Student: What is the target?

Tutor: An ABC transporter from Effusibacillus, possibly just one domain of it. The site combines a hydrophobic, aromatic-rich patch with several charged residues.

Student: Here is the target sequence: MLDVQISKRLPDFTLDAEFSADGTVQVIVGPSGSGKTTLLECIAGIQTPDTGEIRLGNRTLFSKATNVNVPVNKRKIGFVFQEYALFPHLSVKRNLLFARGILRSPDAPTRSLLQRTAERLGIVPLMDRMPQELSGGEQQRVALGRALVMEPELLLLDEPFSALDSGTLHKVLPLVQEVIAELNIPTLLITHQEEVAKAFGSRILRMEHGKLTHCRIQ

And the starting design, a three-helix minibinder of 68 residues: SEEELEKIVDKFLKELLKSDRWSKIFYNLVKKRKKRSPEKSDEELKKEVYEYLQAIIWAQAGVFDDDD

The predicted pose of the binder on its target:
Amino acid sequence: MLDVQISKRLPDFTLDAEFSADGTVQVIVGPSGSGKTTLLECIAGIQTPDTGEIRLGNRTLFSKATNVNVPVNKRKIGFVFQEYALFPHLSVKRNLLFARGILRSPDAPTRSLLQRTAERLGIVPLMDRMPQELSGGEQQRVALGRALVMEPELLLLDEPFSALDSGTLHKVLPLVQEVIAELNIPTLLITHQEEVAKAFGSRILRMEHGKLTHCRIQ
Amino acid sequence: SEEELEKIVDKFLKELLKSDRWSKIFYNLVKKRKKRSPEKSDEELKKEVYEYLQAIIWAQAGVFDDDD
Repeated sequence: MLDVQISKRLPDFTLDAEFSADGTVQVIVGPSGSGKTTLLECIAGIQTPDTGEIRLGNRTLFSKATNVNVPVNKRKIGFVFQEYALFPHLSVKRNLLFARGILRSPDAPTRSLLQRTAERLGIVPLMDRMPQELSGGEQQRVALGRALVMEPELLLLDEPFSALDSGTLHKVLPLVQEVIAELNIPTLLITHQEEVAKAFGSRILRMEHGKLTHCRIQ
Repeated sequence: SEEELEKIVDKFLKELLKSDRWSKIFYNLVKKRKKRSPEKSDEELKKEVYEYLQAIIWAQAGVFDDDD
């Protein structure tokens, strides 16, 4: 459902990525600085590849050959960033609703989606809190909820669990895994944490110096 | 409208940059770009980083129609 074939020159190497992802989770591992975040940003439209094509279902998000470059906000992609999780001047509720309009009141379908999403992620009690009042695990669940309220066609997760200690990770990981599995949309997950990769990945790609190779599944 | 949304995103990013965390993110991105492109002026690099952070915000905004 997601088809990626792109190349982009970076200061130290060329990112060359070719892979497909269907309605399951595609895990990408590799060292810091190998090009993983750049790959996700190219798919989201935050960065522009030098050549190639990105397709999501029957939509072309990017094509150098046909001069297609869909704007970021029109790609219908939920993106959970490692470093930019929550907007600190907005409440949890306002963070969750950001996708539906920055300052407008939500309609009834949107309020229903928000409530269901918050219930599935166990964040209903947090709605009126500010991000600074949340644990790392709570912030990560809110960030995922914000991406889901967009009703995305593709989910991109950049080190979504990196700030969590081992005990918190064991509590949060199964919940997030269940929520993602029920979406049945293509999902790319970047992680350096082996237990996260094992929990999500029947297929794992490794990125080194901008090139992807298959990792064995046991 | 799309013009009104652009103004809203611009105002939102300016508010975000008042926080210590996002101000540090902005500063570090400018420094990183200066190392890669030392010939560019600080003003040009700051504009590039500002536009990059707007794209980060747009990635969170999704697509919506102006009919509500």

Tutor: The structures and binding effects we discuss are all computed, not measured.

Student: Binder Ile25 in helix 2 rests on target Tyr84, and Ala55 in helix 3 on target Ile46. What would I25V+A55F do to binding?

Tutor: It would probably weaken greatly, with no reliable binding mode predicted. A rigid ring may crowd Ile46, or valine may cover Tyr84 less well.

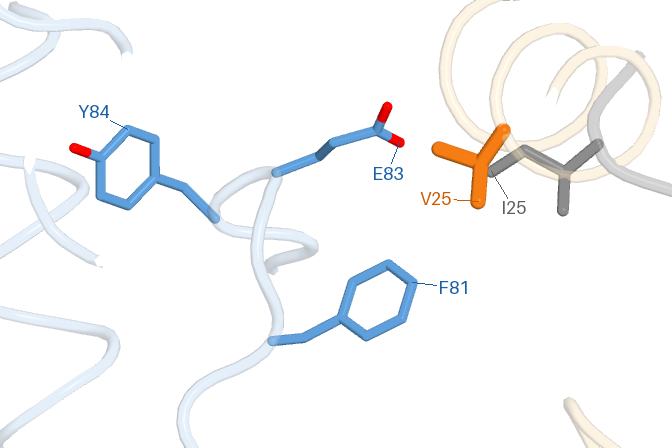
I25V beside target Phe81, Glu83 and Tyr84, with the old side chain gray, the new one orange and target residues blue. Only one of the repeated predictions is pictured each time, with dashes for its possible hydrogen bonds; the text counts only contacts that most of the models share.

Student: Binder Leu16 in helix 1 touches target Phe87, Pro88 and His89; Ile56 in helix 3 touches target Phe81 and Tyr84. Does L16S+I56V improve on the baseline?

Tutor: No, predicted binding is on a par, so the baseline stays. Serine keeps only Pro88 and valine only Phe81. New contacts, from binder Ser19 to target Pro88 and binder Trp22 to target Ala85 and Leu86, may compensate.

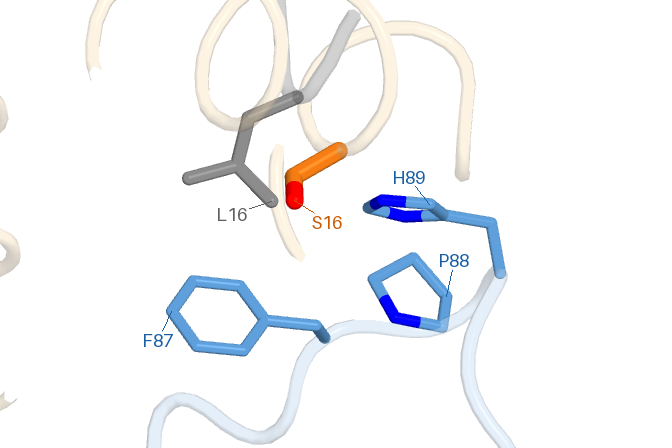
L16S beside target Phe87, Pro88 and His89.

Student: Binder Leu16 lies on that target loop, and Leu29 in helix 2 grazes target Tyr84. Say whether L16R+L29M raises binding.

Tutor: It doesn't; predicted binding falls sharply, with no convincing complex. Perhaps the largely nonpolar loop accepts a small serine but not a long, charged arginine.

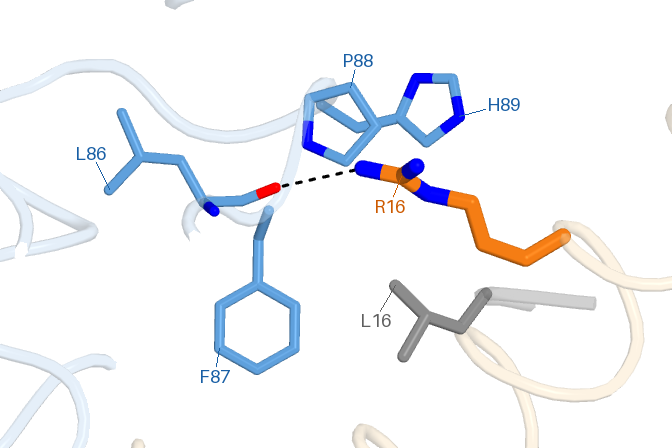
L16R beside target Leu86, Phe87, Pro88 and His89.

Student: Binder Gln60 in helix 3 sits among target Phe81, Phe87 and Phe98, hydrogen-bonding to Arg146 and the Phe79 backbone. Val63, in the binder's tail, brushes target Asn73. Which way, if any, would Q60N+V63D move binding?

Tutor: Downward, in the prediction. Asp63 forms a salt bridge with target Lys74, but Asn60 keeps only Phe98, probably being too short for either hydrogen bond.

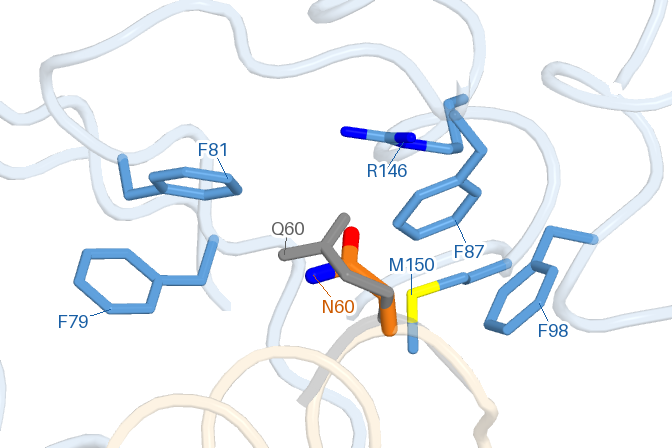
Q60N amid target Phe79, Phe81, Phe87, Phe98 and Arg146.

Student: Next to that hydrogen-bonding glutamine, binder Ala61 skims target Phe98, Ala99 and Arg100. Is Q60M+A61D an improvement or a regression?

Tutor: A large predicted regression, leaving no dependable placement. Methionine cannot replace glutamine's hydrogen bonds, and aspartate brings charge near Phe98; either could be responsible.

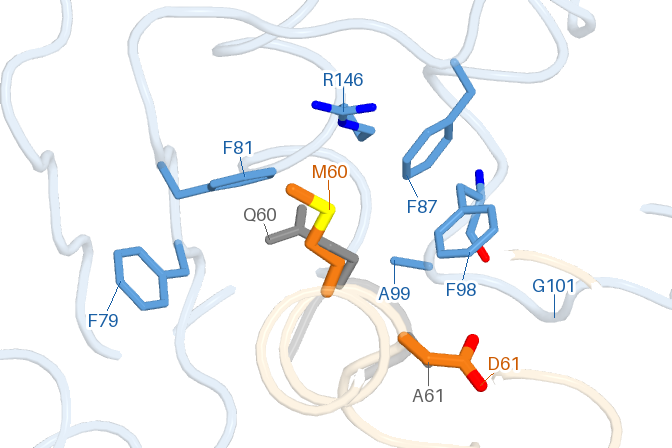
Q60M+A61D amid target Phe79, Phe87, Phe98, Ala99 and Arg146.

Student: Binder Glu15 in helix 1 grazes target His89, which binder Leu16 touches along with Phe87 and Pro88. Suppose E15R+L16Y were introduced. What would happen?

Tutor: Binding would likely weaken severely, and no clear docking emerges. Tyrosine, like arginine, may be too large at position 16, though the neighboring charge reversal could also matter.

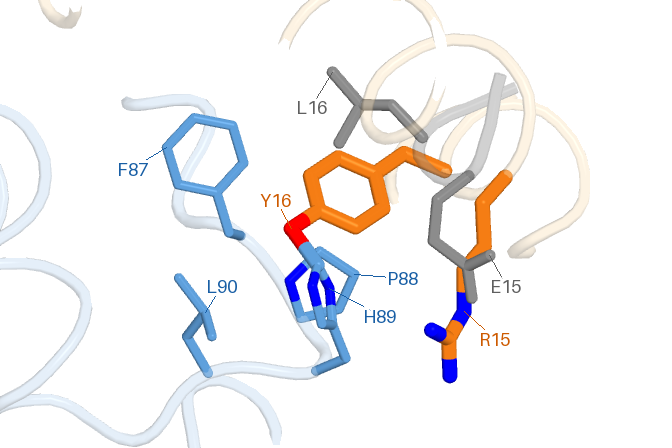
E15R+L16Y beside target Phe87, Pro88, His89 and Leu90.

Student: Binder Ala59 in helix 3 meets target Phe81, while Glu15 lies near target His89. Does E15G+A59P bind better than the baseline?

Tutor: No, predicted binding declines steeply, without a trustworthy complex. Glycine and proline both tend to destabilize helices, and proline here may distort the turn carrying binder Gln60.

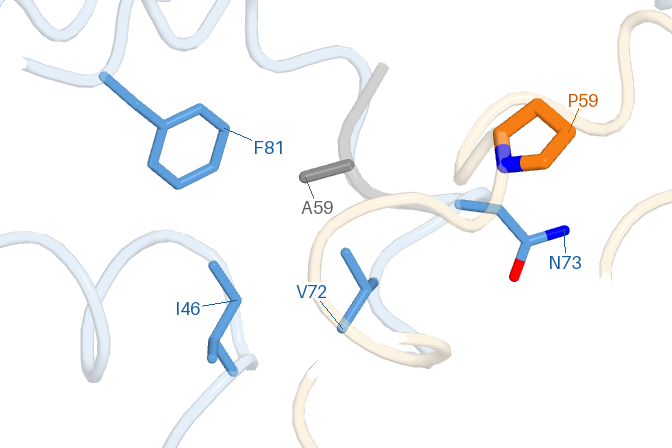
A59P, laid onto the earlier design's pose, beside target Ile46, Val72, Asn73 and Phe81.

Student: Binder Glu2 in helix 1 forms a salt bridge with target Lys74, and Ala61 skims target Phe98. Does E2P+A61G raise binding?

Tutor: It doesn't; computed binding is flat, and the baseline stays. Pro2 has no lasting contact, and Gly61 only brushes target Asn73, Phe98 and Ala99. That salt bridge appears dispensable.

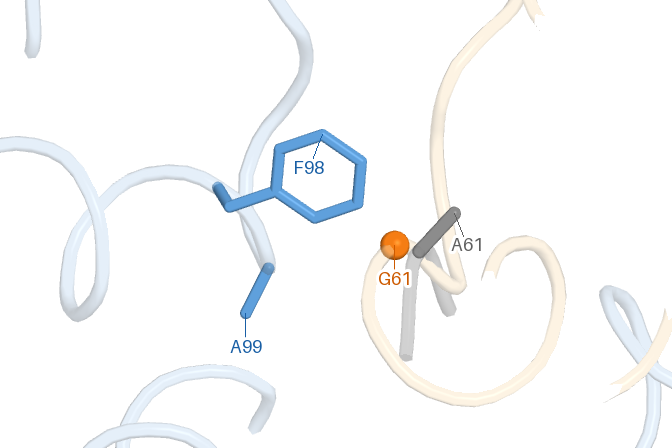
A61G beside target Phe98 and Ala99.

Student: Binder Ile56 lies against target Phe81 and Tyr84, and Phe64 in the tail against target Gly101. Where would I56L+F64K move binding?

Tutor: Downward, as modelled. Leu56 shifts to target Phe79, while Lys64 pairs with target Glu151 but approaches the like-charged Arg100. Altered packing or repulsion may outweigh the new salt bridge.

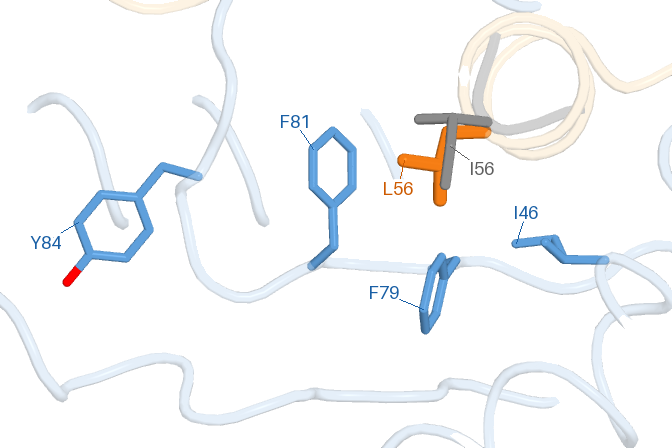
I56L amid target Ile46, Phe79, Phe81 and Tyr84.

Student: Binder Tyr52 in helix 3 hydrogen-bonds to target Glu41 and touches Ile46; binder Ile56 again meets Phe81 and Tyr84. Is Y52M+I56W an improvement or a regression?

Tutor: A predicted regression. Met52 touches Ile46 and Phe81 but loses Glu41. Trp56 contacts target Phe79, Phe81, Ala85 and Phe87 and hydrogen-bonds to the Phe79 backbone, while binder Gln60 loses its bond there. The added packing apparently cannot repay those losses.

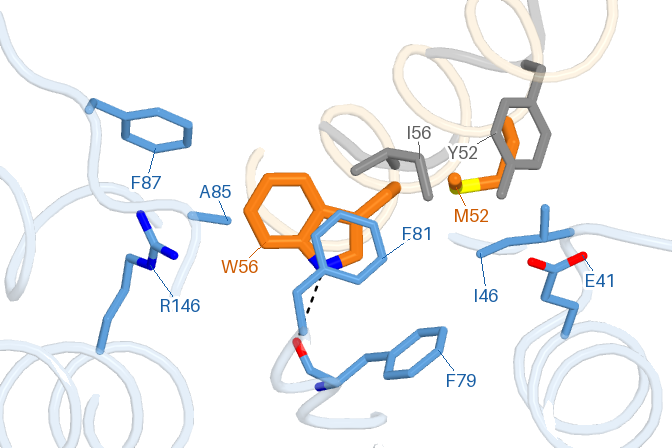
Y52M+I56W amid target Glu41, Ile46, Phe79, Phe81 and Phe87.

Student: Binder Asn28 in helix 2 has no consistent partner, and Trp58 in helix 3 covers target Val72 and Asn73. What would happen with N28R+W58K?

Tutor: Binding would likely improve, and this mutant becomes the baseline. Arg28 forms a salt bridge with target Glu83, Lys58 retains Val72, and binder Leu5 picks up Asn73. The charge pair plausibly helps, though neither mutation appears alone.

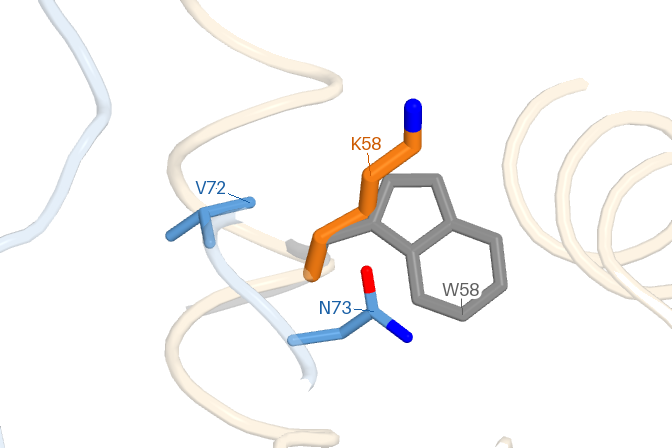
W58K beside target Val72 and Asn73.

Student: Binder Ala55 touches target Ile46, and Val63 brushes target Asn73, Ala99, Arg100 and Met150. Does A55K+V63D improve on the new baseline?

Tutor: Yes, predicted binding improves, and both mutations carry forward. Lys55 keeps Ile46, perhaps flexing where phenylalanine cannot. Asp63 makes a backbone-to-backbone hydrogen bond with Asn73 and a salt bridge with target Lys74. This suggests Q60N is the liability in Q60N+V63D.

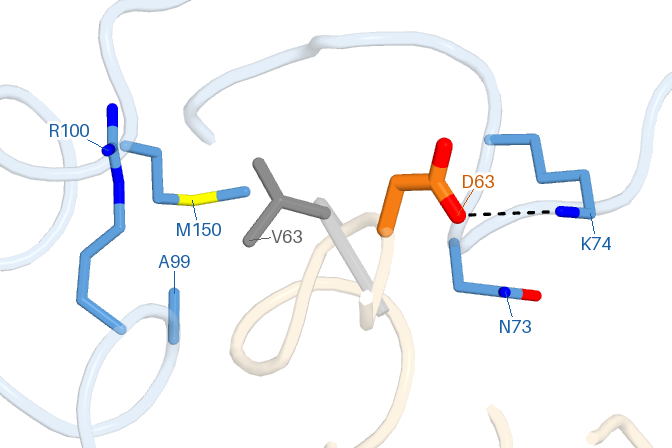
V63D beside target Asn73, Lys74, Ala99, Arg100 and Met150.

Student: Binder Leu29 grazes target Tyr84, and Ile57 in helix 3 leans on target Phe98. Say whether L29F+I57S raises binding.

Tutor: It doesn't; expected binding drops greatly, with no credible docking. Serine probably gives up hydrophobic support at Phe98, although the bulkier binder Phe29 could contribute.

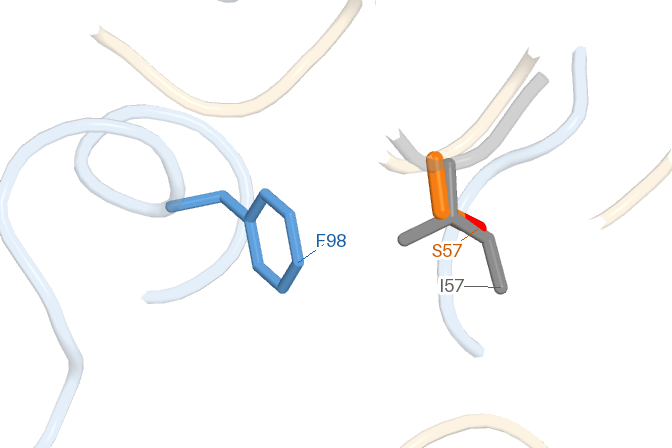
I57S beside target Phe98.

Student: Binder Lys32 in helix 2 lacks a regular partner, and Ala59 meets target Phe81. In what direction would K32R+A59V move binding?

Tutor: Upward, by prediction, giving a new baseline. Val59 reaches target Ile46, Val72, Phe79 and Phe81, seemingly filling a hydrophobic hollow, while Arg32 merely brushes target Glu83. Binder Phe64 also gains a backbone hydrogen bond with target Arg104, so the credit is uncertain.

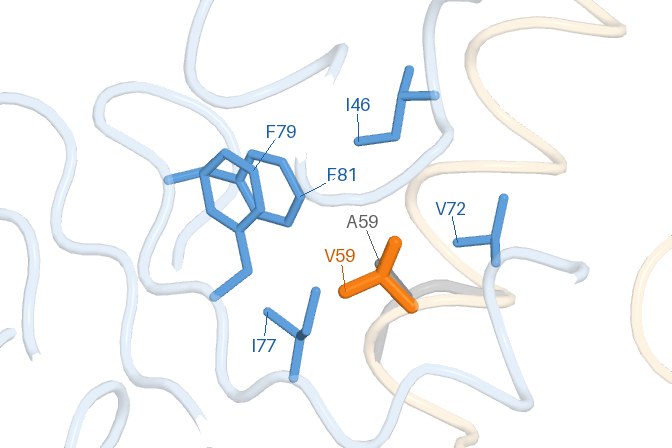
A59V amid target Ile46, Val72, Ile77, Phe79 and Phe81.

Student: Binder Glu15 now rests on target His89, and Ile56 still on target Phe81 and Tyr84. Is E15K+I56M an improvement or a regression?

Tutor: A predicted regression. Lys15 keeps His89 and Met56 keeps Phe81, but Tyr84 loses binder positions 22, 25, 52 and 56. Mutants with flat outcomes also shed Tyr84 contacts, so that alone doesn't explain it.

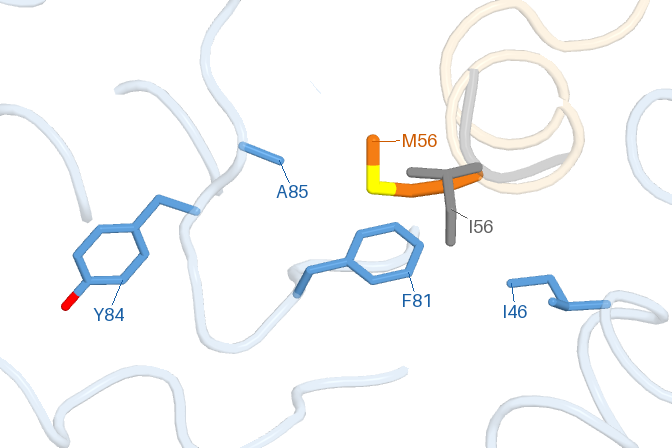
I56M amid target Ile46, Phe81, Tyr84 and Ala85.

Student: Which design is best overall?

Tutor: The one carrying N28R+K32R+A55K+W58K+A59V+V63D, with a confidently modelled interface and far better predicted binding than the start: SEEELEKIVDKFLKELLKSDRWSKIFYRLVKRRKKRSPEKSDEELKKEVYEYLQKIIKVQAGDFDDDD

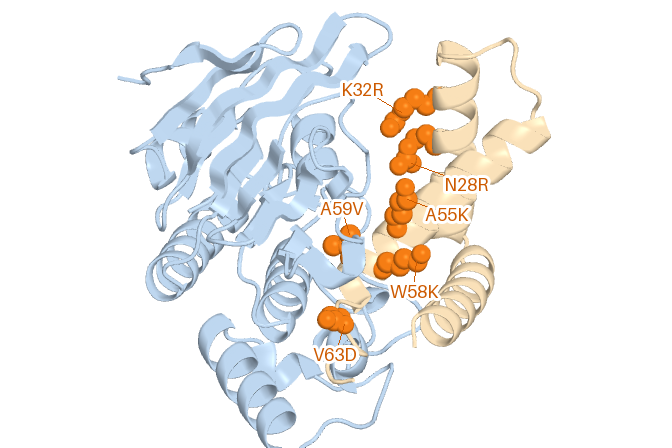
The final complex, target pale blue and binder pale orange, with side chains that differ from the start as orange spheres.

Student: What does this target want from a binder?

Tutor: The predictions favor a hydrophobic center: binder Phe12, Leu16, Trp22 and Ile25 along the target's Tyr84 to Leu90 loop, Ile57 on target Phe98, and Val59 between target Ile46 and Phe81. Binder position 56 seems to prefer beta-branched isoleucine or valine.

They also favor hydrogen bonds from binder Gln60 to target Phe79 and Arg146 and from Tyr52 to target Glu41, plus salt bridges from binder Arg28 to target Glu83 and Asp63 to target Lys74.

Because mutations come in pairs, blame is tentative, but the predictions discourage replacing binder Gln60, enlarging Leu16, and placing phenylalanine at 55, serine at 57, proline at 59 or aspartate at 61.